# Editing a nanobody against a Streptomyces SCP2 domain

The starting design was a 113-residue nanobody modelled against an SCP2 sterol-binding domain-containing protein from Streptomyces. Every structure and outcome here was computed by prediction, and none was measured in an experiment.

Target sequence: MTDVDTGYARLATLIRATPDSGLNAALAAGPGGLDTALDTVFAHMASLVDPDRVKGEKGVFQYEITTDEGVKSRWLRVENDTCVAGRGTDDGADITIGIRLADLARLATGQLSGQRAFVTGRMKLKGNAMFGLKLGQWFRRD

Starting nanobody: DVQLQASGGGSVQAGGSLRLSCVASQNDVTFQYMGWYRQVPGSQRERVALINSVRIYYAGSVEGRFTISRDNAKNSIYLQMNNLKPEDSAVYYCRAVNYYDYWGQGTQVTVSS

The two are predicted to dock like this:
């Protein structure tokens, strides 16, 4: 069992137990603060990629996350059958996704579907919108 | 810098078994993915097995015969290869992925009929 697996399971439990209005404070109060919580969330999201569905594909998904501490920048990079998460801004991003911390947390735990987030305006998309469809196609929650 | 050391290759008769090992040189580096790939001269490198914190993926040609496992304490992976066939003959490479994409030097597996 890895520390990453244990850390995400604890975060998911916390997120499910916390109303949206309390998520900024709850995630910031954990070990390593909000930045560590986001690292854990994005590592988990990257792990959901299906290597068969991304065979021969590449793309960068930039996230700009609105938090009580300001905007946090993270990216997911799909390449060579895998997906890796990182901090900061990738100028070569194919799509940029603006999202509030609470909505991101609900997406990560499966409490909010990507389709619902998109149609309800919880994701602000900039860039190649066809890559928004790839999020639903390349990443599996089962 | 991280280096991956693969071992356990060799020659075996068809129907036999081998166990491959791959150890990363640094224990304190975290990898999102680790896996095994193989290559026959003149062909593209083929994914054999890939493991992350969520799932294990196998190539269809090895499913049921090969098993990947991971030891996070040793930052290592293994490939148990049972019921080996001549078409499994290849150089086997281990791979580890985080912010960087690391490859081992490979270990030869030869299965004679």
């Amino acid at each position: 069992m890895t520390d990453v697996d244990t850390g995400y399971a604890r975060l998911a439990t916390l997120i499910r137990a916390t109303p949206d209005s309390g998520l900024n404070a709850a995630l910031a109060a954990g070990p390593g603060g909000l930045d560590t919580a986001l690292d854990t969330v994005f590592a988990h999201m990257a792990s959901l990629v299906d290597p068969d569905r991304v065979k021969g594909e590449k793309g960068v998904f930039q996230y700009e996350i609105t938090t009580d501490e300001g905007v946090k920048s993270r990216w997911l990079r799909v390449e060579n059958d895998t997906c890796v998460a990182g901090r900061g801004t990738d100028d070569g991003a194919d799509i940029t996704i603006g999202i509030r911390l609470a909505d991101l947390a609900r997406l990560a735990t499966g409490q909010l579907s990507g389709q619902r987030a998109f149609v309800t305006g919880r994701m602000k998309l900039k860039g190649n919108a066809m890559f928004g469809l790839k999020l639903g196609q390349w990443f599996r929650r089962d | 810098d991280v280096q991956l050391q693969a071992s356990g290759g060799g020659s075996v008769q068809a129907g036999g078994s081998l166990r491959l090992s791959c150890v990363a040189s640094q224990n304190d580096v975290t990898f999102q993915y680790m896996g095994w790939y193989r290559q026959v001269p003149g062909s593209q490198r083929e994914r054999v097995a890939l493991i992350n914190s969520v799932r294990i993926y196998y190539a269809g040609s090895v499913e049921g015969r090969f098993t990947i496992s991971r030891d996070n304490a040793k930052n290592s992976i293994y490939l148990q290869m049972n019921n080996l066939k001549p078409e499994d003959s290849a150089v086997y490479y281990c791979r580890a992925v985080n912010y960087y994409d690391y490859w081992g030097q490979g270990t030869q597996v030869t299965v004679s009929s």

Residues are numbered sequentially along each chain, not by an antibody scheme.

The nanobody's CDR2 lay along the target's helical stretch from Ser47 to Pro51, while framework Arg47 formed salt bridges with target Asp52 and Asp81. CDR1 rested on a target strand, Thr82 to Val84, and CDR3 reached target Trp75, Arg77, Asn80 and Thr82. Each variant was made from the best design so far, the incumbent, and compared with it.

## 1. N52L + S53T

Predicted affinity fell sharply. In CDR2, Asn52 had hydrogen-bonded to the backbone of target Ser47, and Ser53 to target Asp5 and Ser47. Leucine has no side-chain donor, and threonine adds a branch beside the hydroxyl. Either might have disturbed these bonds, but the variant had no reliable placement to inspect.

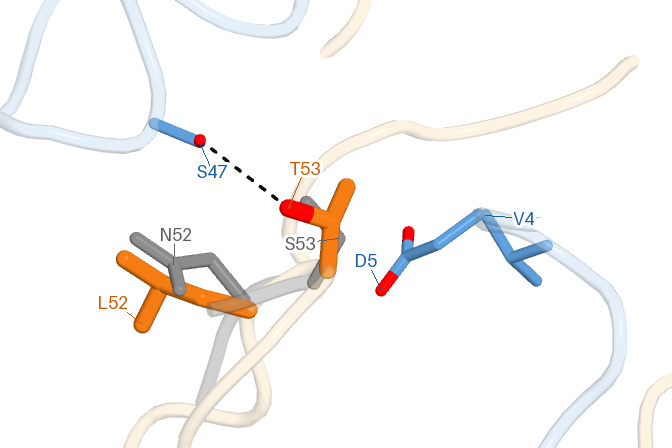
N52L + S53T near target Val4, Asp5 and Ser47, with old side chains gray, new ones orange and target residues blue. Here and below, any dashes link polar atoms that lie close in one sampled model; the text follows the consensus of the predictions, so the two can differ.

## 2. L50V + Y57L

This variant was a far poorer predicted binder. Leu50 and Tyr57 of CDR2 had both rested against target Pro51, and Tyr57 had also bonded to the backbone of target Val49. Shrinking both may have left the proline poorly covered, although the modelled complex was too uncertain to confirm it.

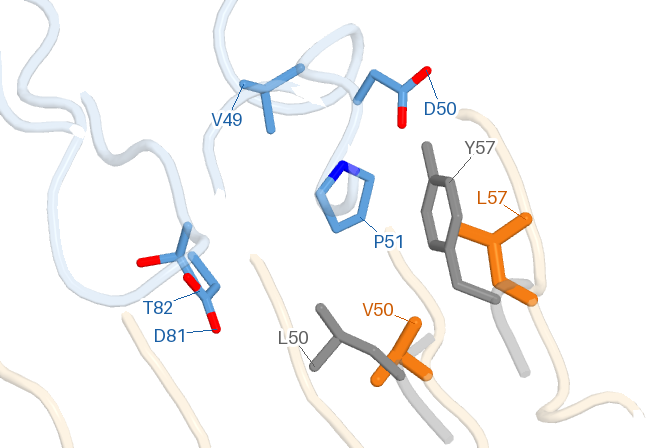
L50V + Y57L beside target Val49, Pro51, Asp81 and Thr82.

## 3. Y33N

The modelled interaction got stronger, and this variant became the incumbent. Tyr33 in CDR1 had pressed against target Thr82 and Cys83 and bonded to the backbones of Ala46 and Cys83. Asparagine kept the Thr82 contact and the Cys83 bond but gave up Ala46. Binder Gln32 gained a bond to the backbone of target Ala85, while binder Val97 drew away from Thr82. A compact amide can pair with exposed backbone, and it probably let CDR1 settle more comfortably along the strand.

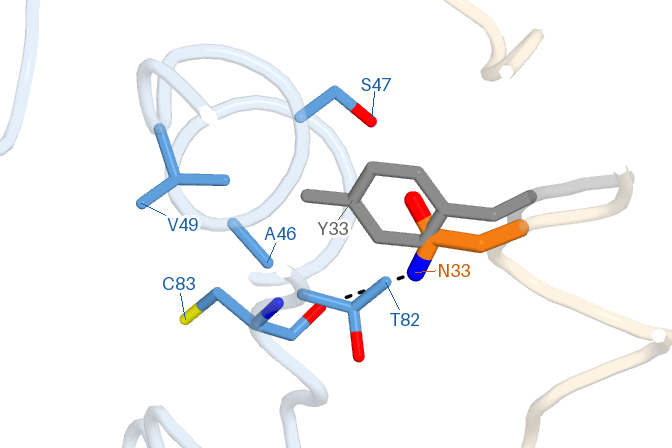
Y33N among target Ala46, Ser47, Thr82 and Cys83.

## 4. L50R + S53A

This pair was expected to be a much weaker binder, and no trustworthy pose emerged. The incumbent's Leu50 sat against target Pro51 and Thr82, and its Ser53 bonded to target Ser47. Arginine brought a long, charged chain to a largely nonpolar contact, while alanine removed the hydroxyl. Their effects could not be separated.

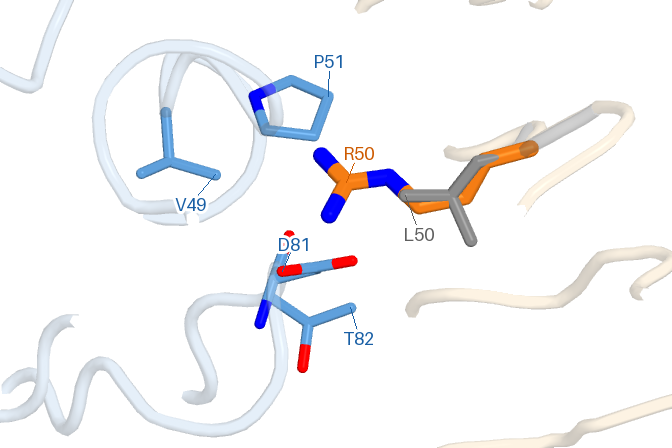
L50R, with the variant laid onto the earlier design's pose, near target Pro51, Asp81 and Thr82.

## 5. L50F + Y99L

The variant was markedly inferior by the score and could not be placed with confidence. Phenylalanine may have been too bulky for Leu50's place against target Pro51 and Thr82. In CDR3, Tyr99 had leaned on target Trp75, and leucine could not reproduce that pairing of aromatic rings.

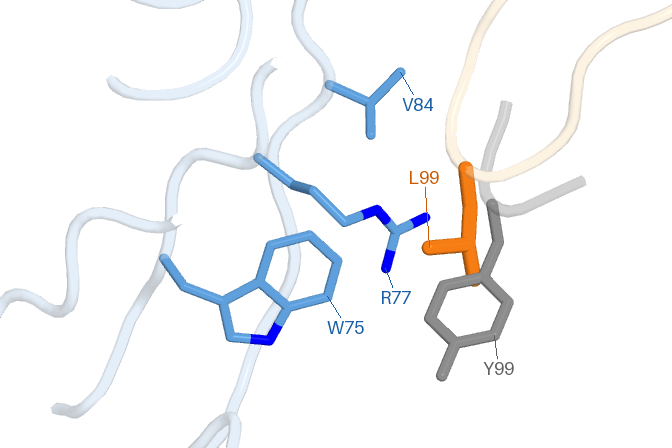
Y99L beside target Trp75, Arg77 and Val84.

## 6. V54I + Y57F

Predicted affinity was essentially unchanged, so the incumbent stayed. In CDR2, Ile54 touched target Ser47 and Leu48 just as valine had. Phe57 kept tyrosine's contact with target Pro51 but lost the Asp50 contact and the bond to the Val49 backbone. The tyrosine hydroxyl therefore seemed dispensable, unless isoleucine had masked its loss.

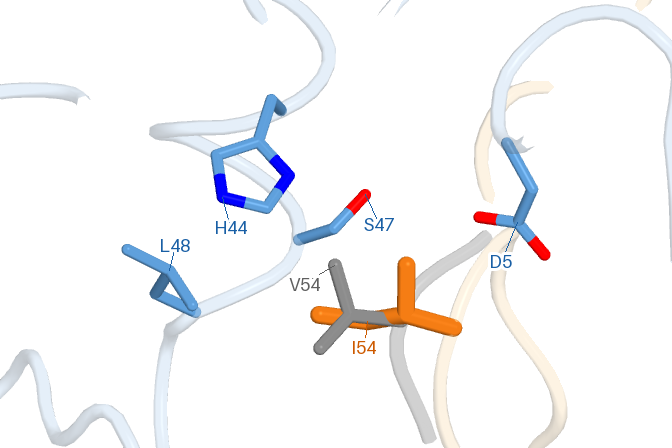
V54I near target His44, Ser47 and Leu48.

## 7. L50F + Y57L

The modelled interaction got far weaker, leaving no dependable arrangement. The edits replaced Leu50, against target Pro51 and Thr82, and Tyr57, against target Val49, Asp50 and Pro51. Swapping the aromatic and aliphatic side chains evidently did not preserve the fit. Each edit had already appeared in an unsuccessful pair, but neither had been isolated.

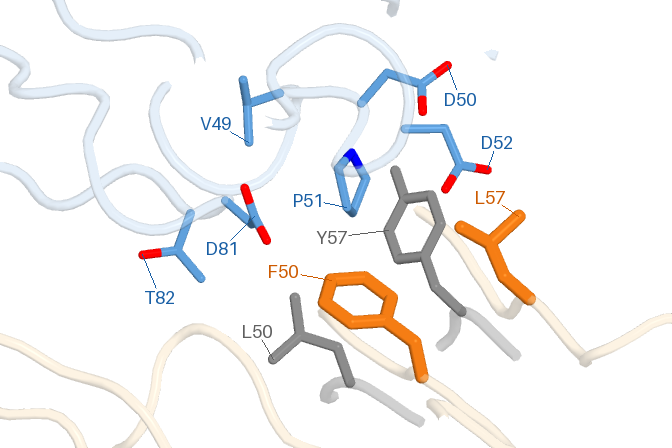
L50F + Y57L around target Val49, Asp50, Pro51 and Thr82.

## 8. Y57S + V97Y

Predicted affinity dropped steeply, and the binder's position became uncertain. Serine removed the ring that had lain on target Asp50 and Pro51, along with the hydroxyl that reached Val49. In CDR3, Val97 had only grazed target Thr82 and Val84, yet a tyrosine there might still have crowded the strand. Either edit could have been responsible.

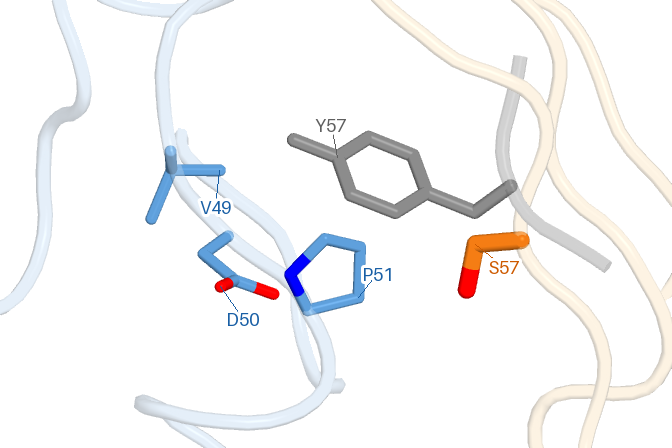
Y57S beside target Val49, Asp50 and Pro51.

## 9. V54I

This variant was level with the incumbent by the score and was not kept. Isoleucine preserved valine's contacts with target Ser47 and Leu48 and also reached His44. The extra carbon was accommodated without apparent benefit, which supported reading both edits in variant 6 as roughly neutral.

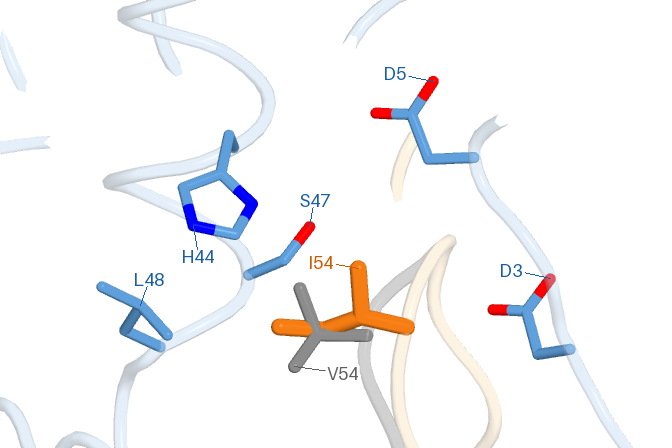
V54I alongside target His44, Ser47 and Leu48.

## 10. V54K

Lysine made a poorer predicted binder. It left valine's place on target Ser47 and Leu48 and lay against target Asp5, without forming a salt bridge. Binder Ser53 lost its bond to Ser47, and binder Arg55 its bonds to the backbones of target Leu48 and Arg140. A branched, nonpolar residue at position 54 probably helped hold its neighbours against the helix.

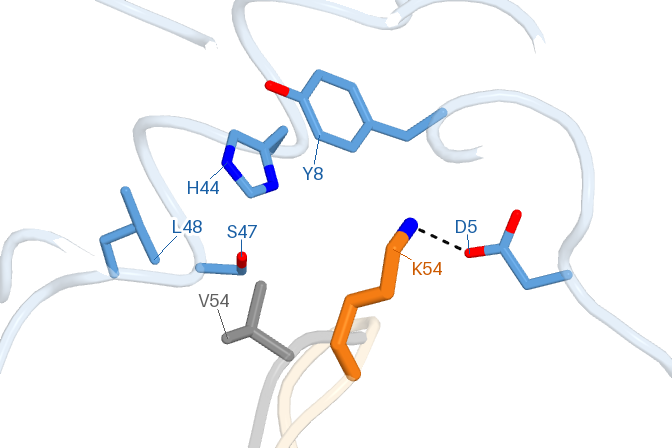
V54K near target Asp5, His44, Ser47 and Leu48.

## 11. I56M + Y99F

The modelled interaction weakened. Ile56 in CDR2 had made no lasting target contact, whereas methionine reached target Met1. Phe99 stayed on target Trp75, and its backbone bonded to Arg77. Despite these additions, binder Arg55 again lost its bonds to the Leu48 and Arg140 backbones. That loss may explain the decline, though it could not be assigned to either edit.

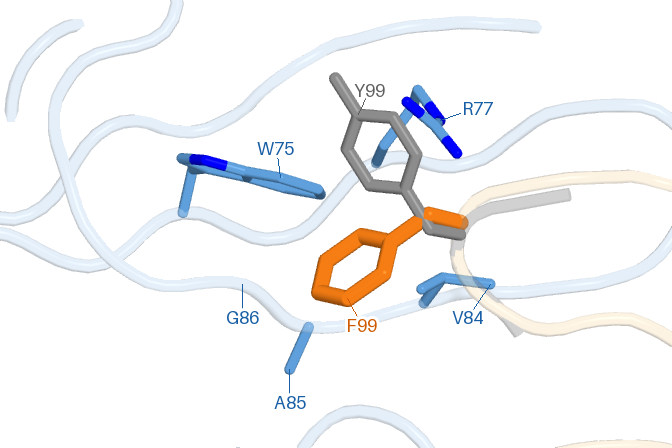
Y99F beside target Trp75, Arg77 and Val84.

## 12. L50P + I51H

This variant was far inferior by the score, with no credible pose. Leu50 had covered target Pro51 and Thr82, while Ile51 had no persistent target contact. Proline removes a backbone donor and histidine adds polarity, so either could have unsettled the start of CDR2. Leu50 had now been replaced by four different residues without success, although always alongside another edit.

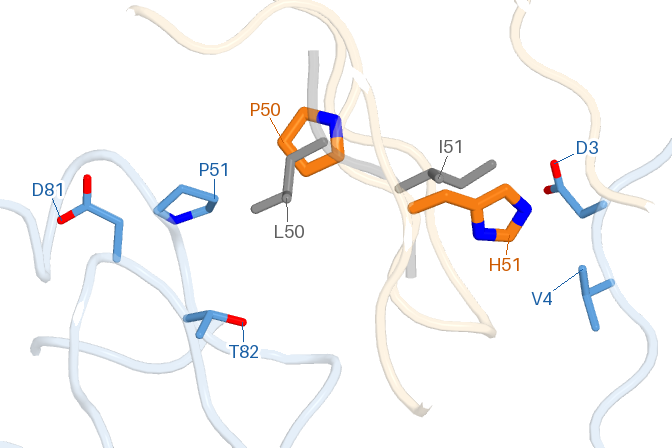
L50P + I51H near target Val4, Pro51, Asp81 and Thr82.

## 13. S53Y + I56T

Predicted affinity rose sharply, and both edits passed into the new incumbent. Ser53 had offered only a hydrogen bond to target Ser47. Tyr53 bonded to Ser47 through its backbone and laid its ring against target Val4, Thr6 and Ala43, between the N-terminal loop and the helix. Framework Arg70 also reached Val4, while binder Val54 slipped off target Leu48.

Thr56, like isoleucine, stayed clear of the target. Burial of the new ring was thus the likeliest explanation, but neither edit was tested alone.

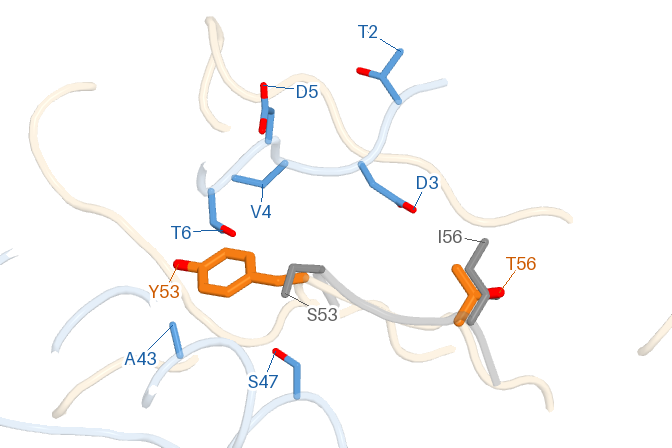
S53Y + I56T with target Val4, Thr6, Ala43 and Ser47.

## 14. Y57S + V97T

This pair was expected to be a stronger binder and became the incumbent. Ser57 still touched target Pro51 but lacked tyrosine's bond to Val49, and Thr97 skimmed target Thr82 and Val84 as valine had.

These local contacts did not explain the gain, which may have come from a small repositioning. Binder Gln32 exchanged its bond to target Ala85 for bonds to Ser47 and the Ala43 backbone. Framework Tyr37 bonded to target Asp81 as framework Arg47 lost its salt bridge there. Y57S had also appeared in variant 8, so that decline now pointed toward V97Y, although the background had changed too.

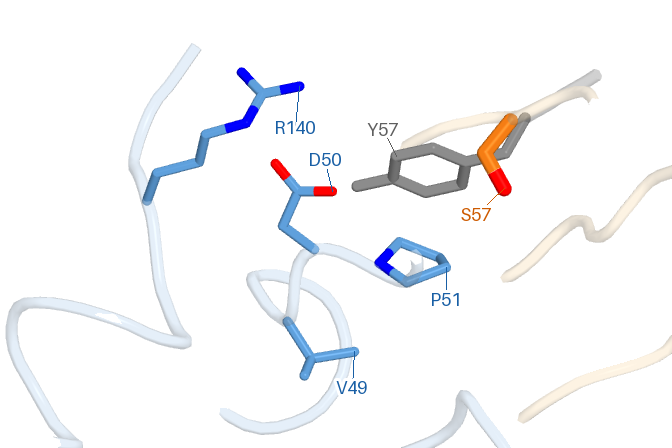
Y57S near target Val49, Asp50, Pro51 and Arg140.

## 15. S57P + N98I

The variant was a much poorer predicted binder and was discarded. Pro57 touched target Pro51 as serine had, and Ile98 in CDR3 only brushed target Val84, like asparagine. Elsewhere, binder Gln32 returned from target Ala43 and Ser47 to Ala85, binder Leu50 lost contact with target Asp81, and Thr97 moved onto Val84. Proline's rigid backbone or the more hydrophobic CDR3 may have undone the previous repositioning.

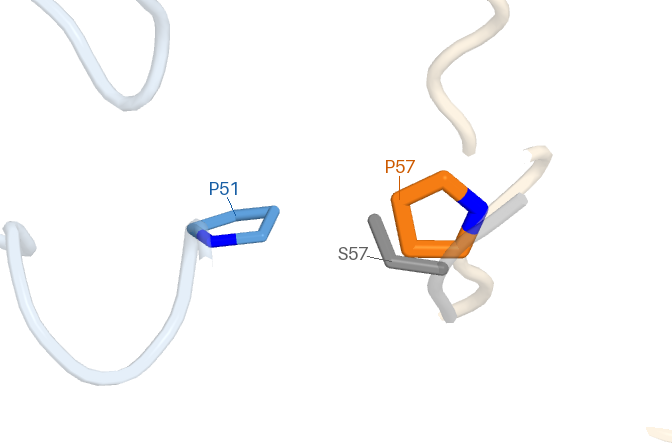
S57P beside target Pro51.

## What the predictions favored

The best design was variant 14, carrying Y33N + S53Y + I56T + Y57S + V97T. It was a far better predicted binder than the start, with a confidently modelled interface.

Final nanobody: DVQLQASGGGSVQAGGSLRLSCVASQNDVTFQNMGWYRQVPGSQRERVALINYVRTSYAGSVEGRFTISRDNAKNSIYLQMNNLKPEDSAVYYCRATNYYDYWGQGTQVTVSS

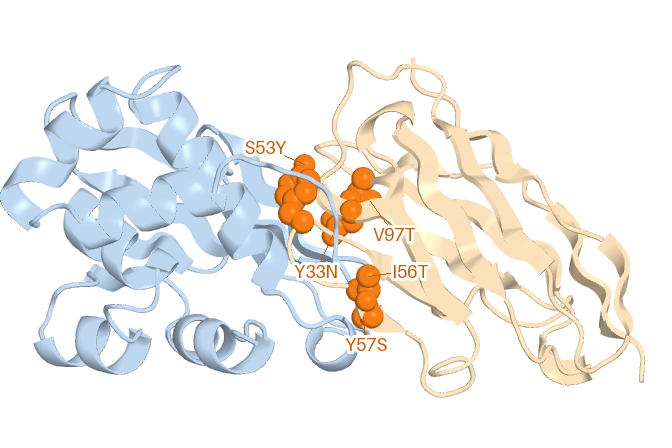
The whole final complex, with the target pale blue, the binder pale orange and side chains that differ from the start as orange spheres.

CDR2 carried much of the interface. The predictions favored Leu50 against target Pro51 and Thr82, Asn52 bonded to target Ser47, and a tyrosine at 53 covering target Val4, Thr6 and Ala43, though none was tested in isolation. Position 54 suited valine or isoleucine against target Leu48, beside Arg55 bonded to the Leu48 and Arg140 backbones. Position 57 did not require a ring, since serine served alongside Thr97.

Along the target's strands, the predictions favored a compact amide at binder position 33 for Cys83, a small residue at 97, and an aromatic ring at 99 for Trp75. Polar binder residues completed the interface: Gln32 reached target Ala43 and Ser47, Tyr37 met Asp81, Arg47 paired with Asp52, and Arg95 bonded to Asn80 and Thr82.

The clearest edit to avoid was lysine at 54. On the weaker evidence of paired edits, the predictions also disfavored replacing Leu50, putting proline in CDR2, adding bulk at 97, or removing the ring at 99.